Shaping a minibinder against ribosomal protein uS15c

The surface covered by the binder was a largely helical face of the small ribosomal subunit protein uS15c from Pinaceae, together with a loop near its C terminus. It mixed leucines, a valine and a tryptophan with polar and positively charged side chains.

Target sequence: MIKNLSISSSLIPDKQRGSVESQVFFLTNRVLRLTQHLQLHGRDYSSQRGLWLILSKRKQLLVYLSKRDKLRYDDLIGQLSIRRLKTR

Starting sequence of the 94-residue minibinder: GPSRILAEPLIDLFDDLEPEQLAELAKSLSPDEFRALLTFMRFAVLNPNNYELIYEFVKKFAKEFAKIFKIAAKVTGNPKYEKIAKIVEKLANQ

A model of the two together, with the target as the first chain:
Amino acid sequence: MIKNLSISSSLIPDKQRGSVESQVFFLTNRVLRLTQHLQLHGRDYSSQRGLWLILSKRKQLLVYLSKRDKLRYDDLIGQLSIRRLKTR
Amino acid sequence: GPSRILAEPLIDLFDDLEPEQLAELAKSLSPDEFRALLTFMRFAVLNPNNYELIYEFVKKFAKEFAKIFKIAAKVTGNPKYEKIAKIVEKLANQ
């Protein structure tokens, strides 16, 4: 089941470590973890700053993949249920 | 209902704003408004296509989201956020 997952990195093939897909997956989990943390610790400005930077990096990787390899991009967003980037 | 009309601009917020603009937005929010933004972000990341669920969440926190969109309009200079803020304010008064 590829779509699934609070996927740990152990479910992604090792030869794809460091890949755009792996990084997007990892950053998505970090967003979920940081947002949960910040709901309890809203004054943790270091984590808040980290959240904004992670969101920016995740978007940059998705834009990069969409320009370089449309098939991998389509596969990734389908597997992770990510909204397709709206515009160029 | 107009679920898509409201859900897409909320998701666009994270695409349209740079990290510095998001930080400026968050700095202007009360704790409750910030928590609403964080909860929405989790929905946007996990379930971006469930517009009905997102719409119900926006209705529940309509006052908070009206302010979020007003600040987004100020920070970005984009009038679409002021237009959406007015729609959300109308929901808050229902």

All structures and outcomes came from computation, not from experiment. At the start, binder helix 1 met target K59, R83 and K86, helix 2 covered target W52, and helix 3 ran along target V31 to Q39. Each mutant was made from the best design so far, the incumbent, and its substitutions were kept only if it improved on that design.

The first mutant combined A23Q and L38I, which together were predicted to favor binding. In helix 2, alanine had only grazed target W52, whereas the longer glutamine hydrogen-bonded to target Q48, W52 and the R49 backbone. In helix 3, isoleucine kept leucine's contacts with target T35, L38 and Q39. The new bonds offered a plausible explanation, although neither substitution was tested alone. This mutant became the incumbent.

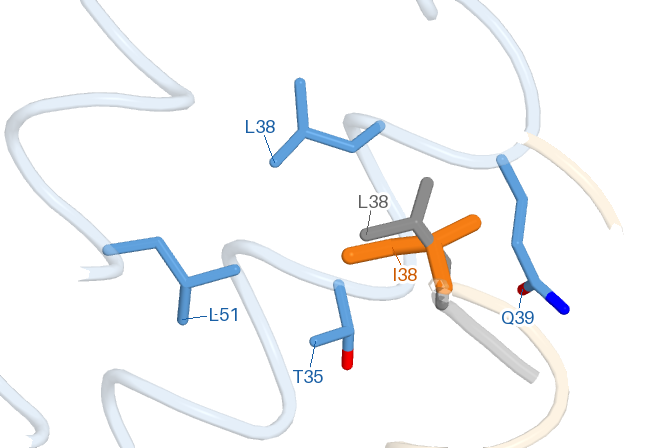
Binder L38I is shown with the old side chain gray, the new one orange, and target T35, L38, Q39 and L51 blue. In every panel, a dashed line is a polar contact in that particular model; only those that persist from model to model count as bonds in the text.

Predicted binding strength for the I11L, V45T mutant was higher than for the incumbent. In helix 1, L11 still lay against target R83 and added a hydrogen bond to it through the binder backbone. In helix 3, threonine, similar in shape to valine, touched target V31 as well as L32. Either adjustment could have improved the fit, and both were carried forward.

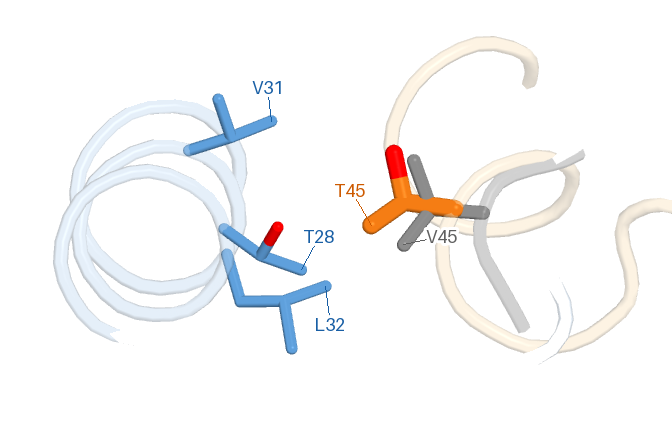
Binder V45T is shown beside target T28, V31 and L32.

With K27W and Y51W, the binder was expected to bind much less readily. K27 in helix 2 had rested on target Y45, but tryptophan found no lasting contact there, and position 51 in helix 4 had none before or after. The pose shifted, perhaps to accommodate the bulky rings, and binder L11 lost its bond to target R83.

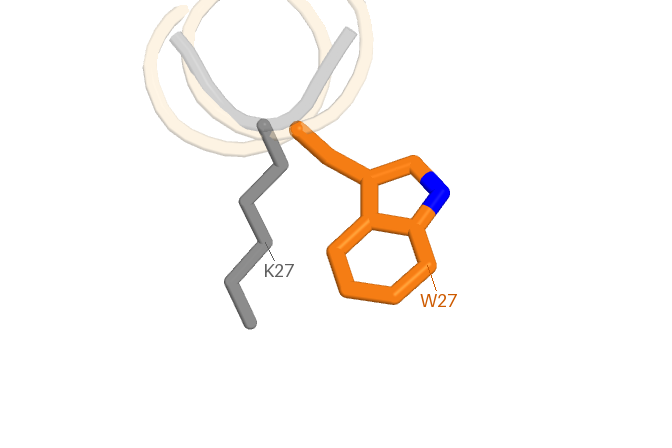
Binder K27W is shown with the old binder laid onto the new pose and no target residue near enough to draw.

Taken together, M41Q and Y51Q appeared binding-neutral in the model. In helix 3, glutamine retained methionine's contacts with target T35 and L55 but gave up L51 and W52, while binder position 51 still had no steady partner. The lost contacts seemed dispensable, and the incumbent stayed.

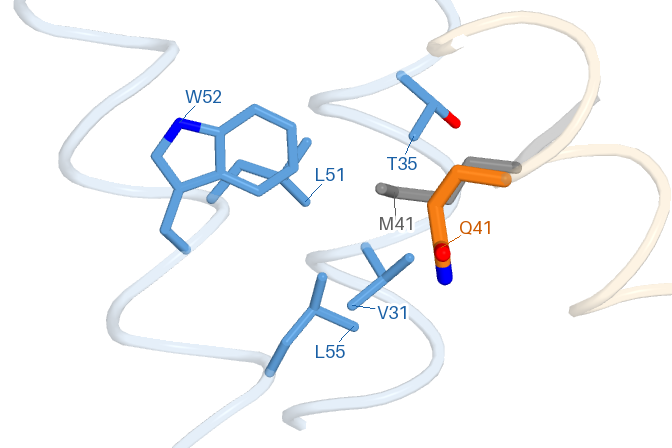
Binder M41Q is shown among target V31, T35, L51, W52 and L55.

Computed binding strength for the D12Y, F34I mutant was far lower than for the incumbent. Uncharged tyrosine in helix 1 could not replace the aspartate's salt bridges to target R83 and K86. In helix 3, F34 had touched target L38, G42 and Q48, whereas isoleucine met Q48 and R49 in a different pose. Either change might have been responsible.

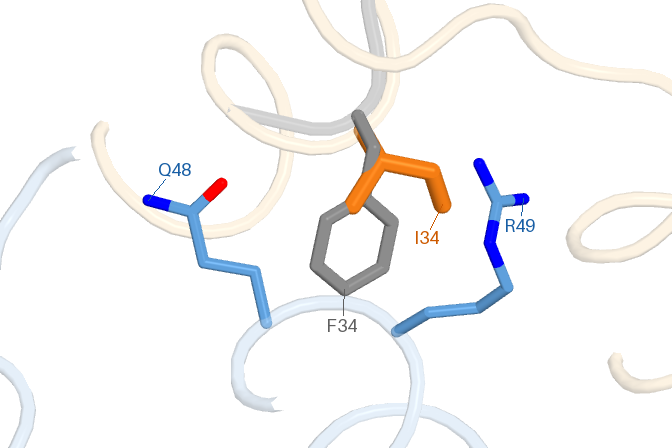
Binder F34I is shown near target Q48 and R49, with the old binder laid onto the new pose.

Carrying D12S, D16Q, F34Y and I38E, the binder was predicted to bind far less readily. It could not be placed reliably, so its new contacts were unknown. Likely liabilities included removing the charge that paired with target R83 and K86 and introducing one beside the nonpolar target L38.

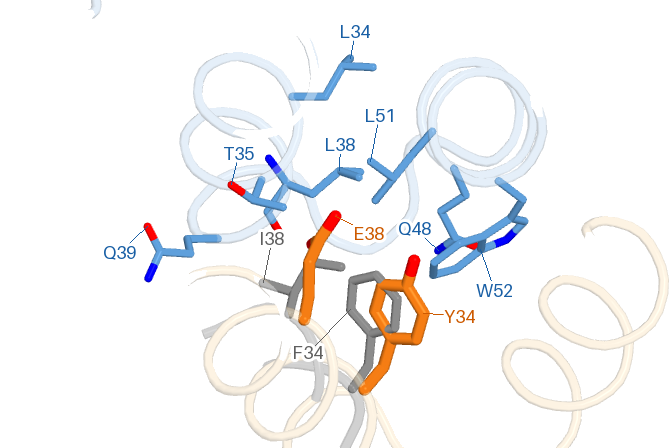
Binder I38E and F34Y are shown near target T35, L38, Q39 and Q48, with the mutant laid onto the earlier pose.

As a pair, D12E and N49F were predicted to leave binding about unchanged. Glutamate preserved the negative charge and the salt bridge to target K86, though not that to R83. In the binder loop, phenylalanine lay against target S81 and R83, where asparagine had only brushed S81. The added contact brought no net gain, and neither substitution was kept.

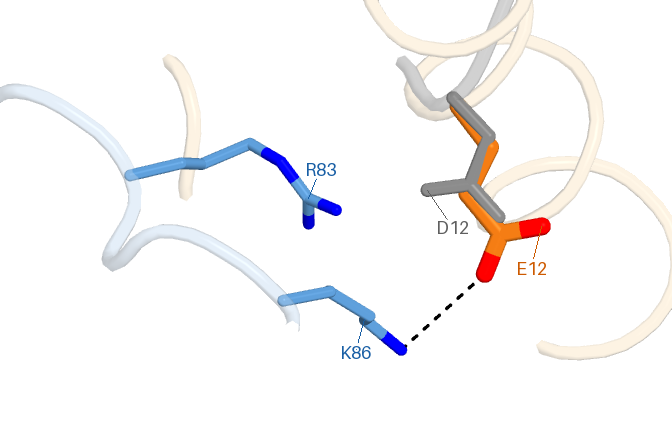
Binder D12E is shown with target R83 and K86.

Modelled binding strength for the L22P, N49R mutant was lower than for the incumbent. Position 22 still touched target W52, but nearby binder P19 lost its hold on target W52, L53 and S56. Proline lacks a backbone amide hydrogen and may have distorted helix 2. The loop arginine merely traded a glancing contact with target S81 for one with I82.

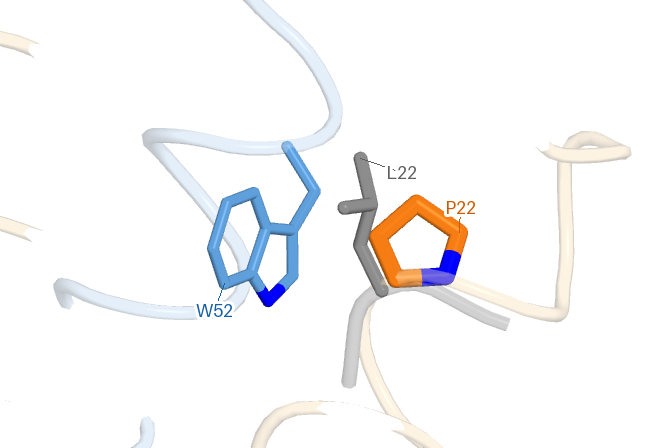
Binder L22P is shown against target W52.

Given P19V and T45L, the binder was expected to bind less readily. In helix 2, valine met target Q60 in place of the W52, L53 and S56 patch. Leucine only skimmed target V31, T35 and R58, suggesting that it was too large for threonine's seat on V31 and L32. The shifted pose gained backbone hydrogen bonds to target K59 but lost the bonds from binder Q23 to target Q48 and R49.

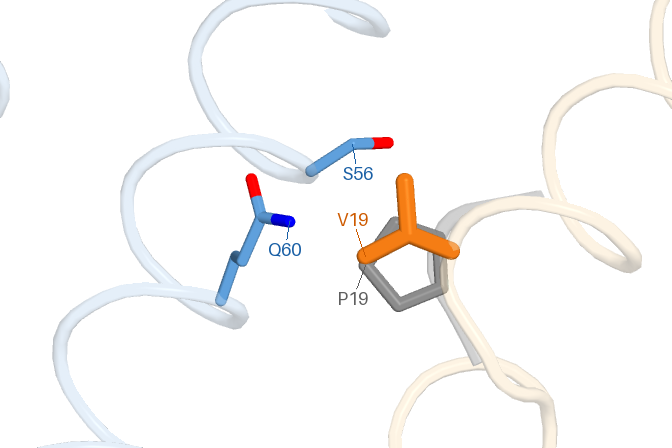
Binder P19V is shown near target S56 and Q60, with the old binder laid onto the new pose.

In combination, D12L, F14N, K27E and N49T were predicted to disfavor binding strongly. No trustworthy pose emerged. Binder F14 and N49 had made only marginal contacts, whereas K27 had leaned on target Y45 and D12 had paired with target R83 and K86. Loss of that acid was again a suspect, but it was not isolated.

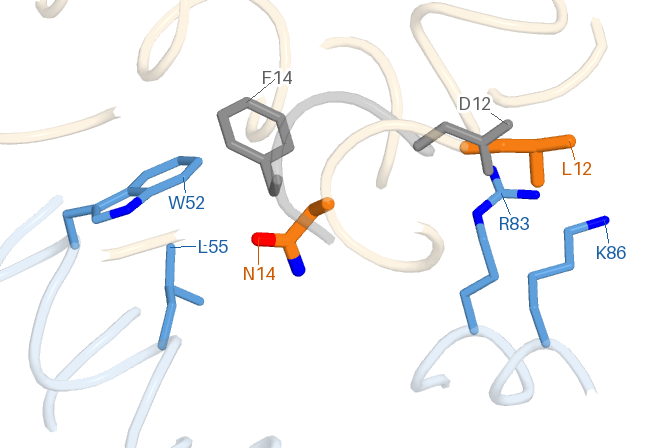
Binder F14N and D12L are shown with target W52, L55, R83 and K86.

Predicted binding strength for the L11Q, I38T mutant was far below the incumbent's. Glutamine kept leucine's contacts with target R83 and even added a hydrogen bond. Threonine, smaller and more polar than isoleucine, scarcely reached target T35, L38 and Q39, and binder R42 no longer rested on target L32. The lost packing probably mattered more than the extra bond.

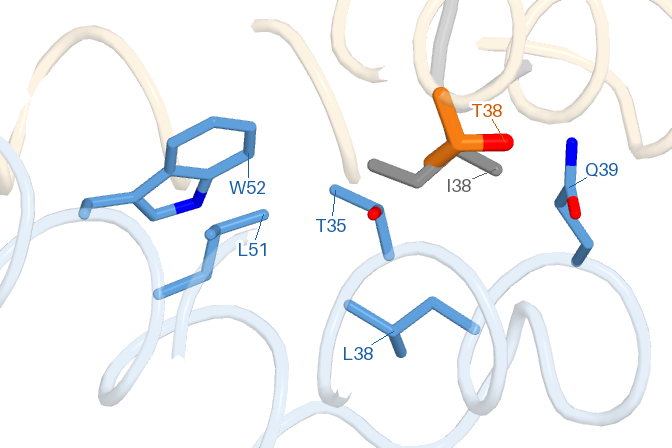
Binder I38T is shown among target T35, L38, Q39, L51 and W52.

With F34W, R35G, I38H and R42T, the binder was computed to bind much less readily. All four lay in helix 3, and the complex could not be modelled with confidence. Glycine may have weakened the helix, the larger rings may have crowded target L38, and threonine was probably too short to reproduce arginine's bond to the target L32 backbone.

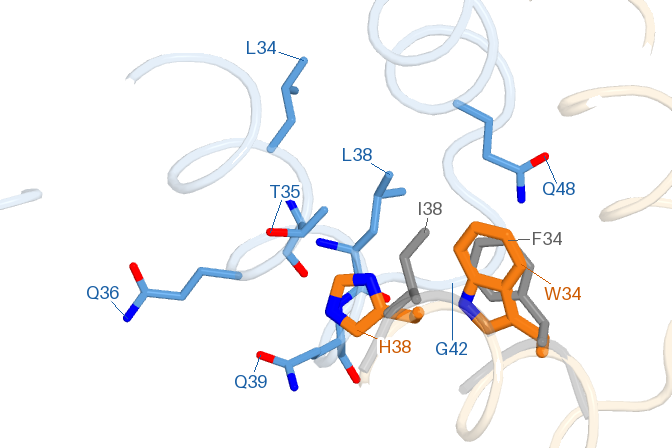
Binder I38H and F34W are shown near target T35, L38, G42 and Q48, with the mutant laid onto the earlier pose.

Taken together, E8N and F34Y appeared to disfavor binding in the model. Position 8 in helix 1 made only slight contact before and after. Tyrosine added a hydrogen bond to target Q48 but lost phenylalanine's contact with target L38. Elsewhere, binder L11 lost its bond to target R83 and binder D12 its bridge to target K86, which may have outweighed the gain.

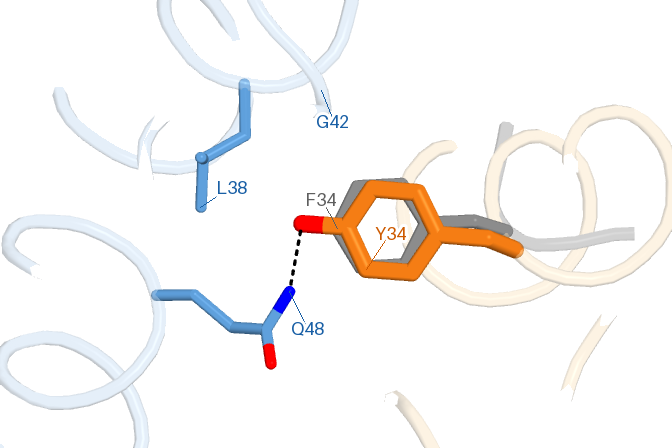
Binder F34Y is shown beside target L38, G42 and Q48.

Computed binding strength for the Q23N, A26H mutant was far lower than for the incumbent. Asparagine, one methylene shorter, lost glutamine's hydrogen bonds to target Q48, R49 and W52. Histidine reached beyond alanine to touch target Y45 and Q48 and bond to the G42 backbone, while binder P19 left target L53 and S56. The added bulk may have displaced helix 2.

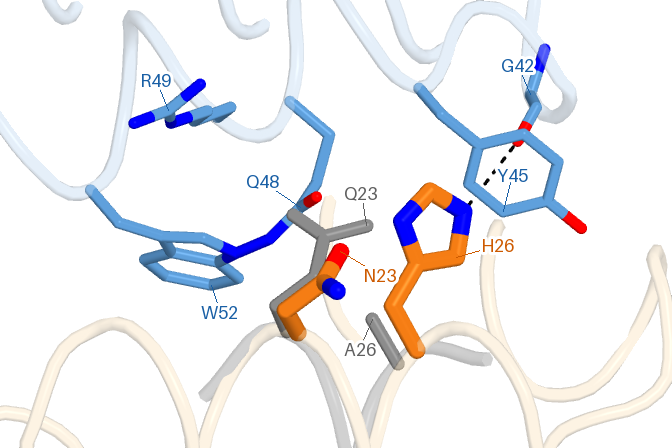
Binder Q23N and A26H are shown with target G42, Y45, Q48, R49 and W52.

Bearing R35N and L46M, the binder was expected to bind about as before. In helix 3, position 35 remained at the fringe of target Q39, and methionine covered target L32 as leucine had, consistent with a conservative hydrophobic exchange. The incumbent was retained.

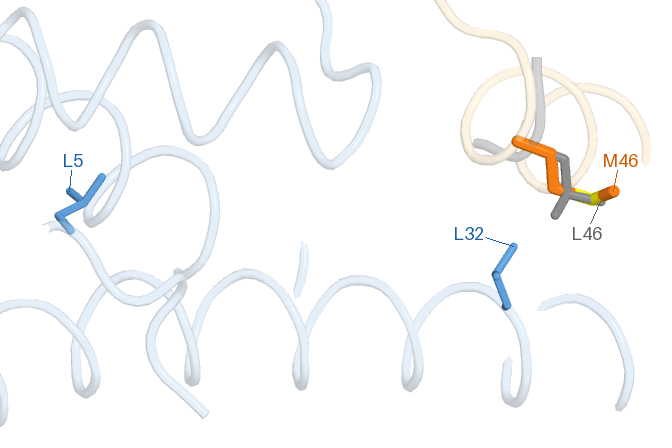
Binder L46M is shown near target L5 and L32.

As a pair, L22Y and P48G were predicted to favor binding. Tyrosine maintained leucine's contact with target W52. In the loop, proline had simply rested on target S81, but now binder G48 and N49 both formed backbone-to-backbone hydrogen bonds with it. Glycine's flexibility and free amide plausibly allowed this pairing, although tyrosine may also have helped. The mutant became the incumbent despite losing the hydrogen bonds of binder Q23.

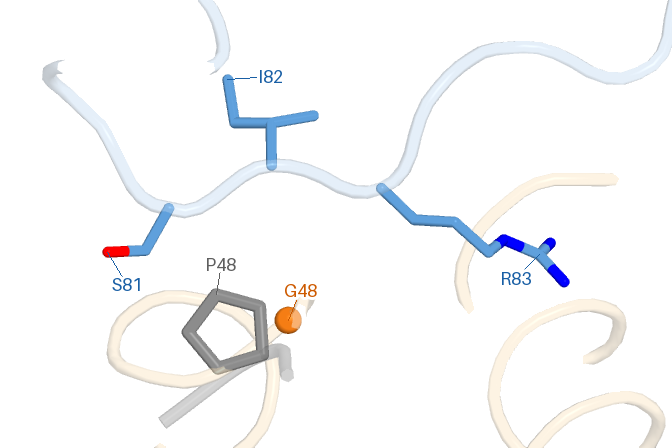
Binder P48G is shown alongside target S81, I82 and R83.

Modelled binding strength for the E8G, F34Y mutant was far lower than for the new incumbent. There, E8 had formed a salt bridge with target R83, and glycine offered only a backbone hydrogen bond. Tyrosine kept phenylalanine's contacts with target G42 and Q48 and added bonds to both. However, binder L11 and N49 lost their backbone bonds to target R83 and S81, and binder F14 left target L55, possibly because glycine loosened helix 1.

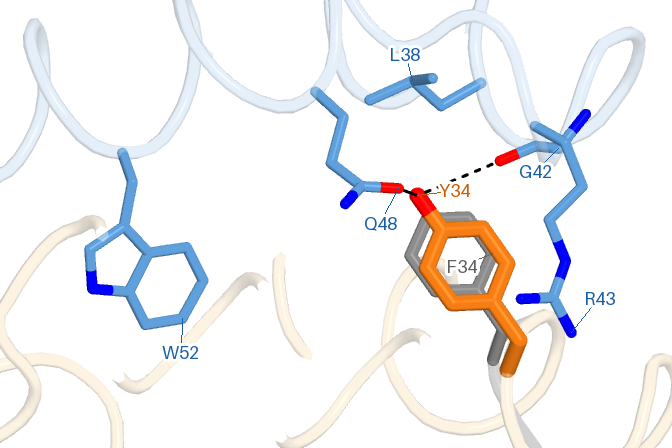
Binder F34Y is shown among target L38, G42, R43, Q48 and W52.

With I5E, F34K, T39S and M41I, the binder was predicted to bind more readily. Isoleucine touched target T35, W52 and L55, where methionine in the incumbent had met only W52. Serine preserved the bond to target Q39, and position 5 in helix 1 still made no steady contact. Lysine replaced ring packing with hydrogen bonds to target Q48 and the G42 backbone. Tyrosine had made such bonds in a much poorer mutant, so they alone did not explain the gain. All four substitutions were kept, and none could be credited separately.

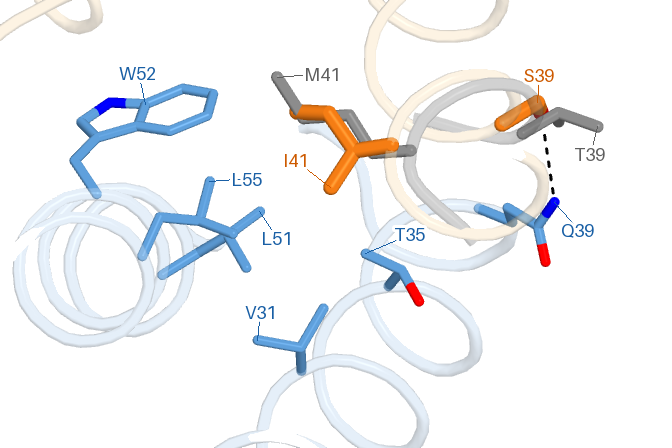
Binder M41I and T39S are shown with target V31, T35, Q39, L51, W52 and L55.

This last mutant was the best overall, with a confidently modelled interface and far better predicted binding than the starting design.

Final sequence: GPSRELAEPLLDLFDDLEPEQYQELAKSLSPDEKRALISFIRFATLNGNNYELIYEFVKKFAKEFAKIFKIAAKVTGNPKYEKIAKIVEKLANQ

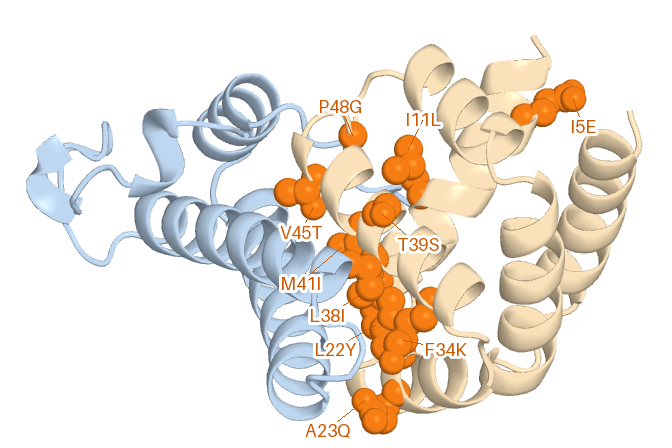
The final complex is shown with the target pale blue, the binder pale orange, and side chains that differ from the start as orange spheres.

The predictions favored a nonpolar center, with binder I38 and I41 against target T35 and W52, and binder P19 and Y22 also gathered around that tryptophan. Near target L32, they favored a compact side chain at binder position 45, accepted leucine or methionine at 46, and retained the long R42. Polar groups lined the edges, where binder Q23, K34 and S39 bonded to target W52, Q48 and Q39, respectively. The basic target loop was best met by acids at binder positions 8 and 12, with backbone hydrogen bonds from binder L11, G48 and N49.

Because substitutions always came in groups, the warnings were inferences too. The predictions disfavored mutants that removed those acids, made position 38 polar, put proline or glycine within the contacting helices, or added bulky rings at 26 and 27. A new hydrogen bond was often not enough when packing or backbone contacts elsewhere gave way.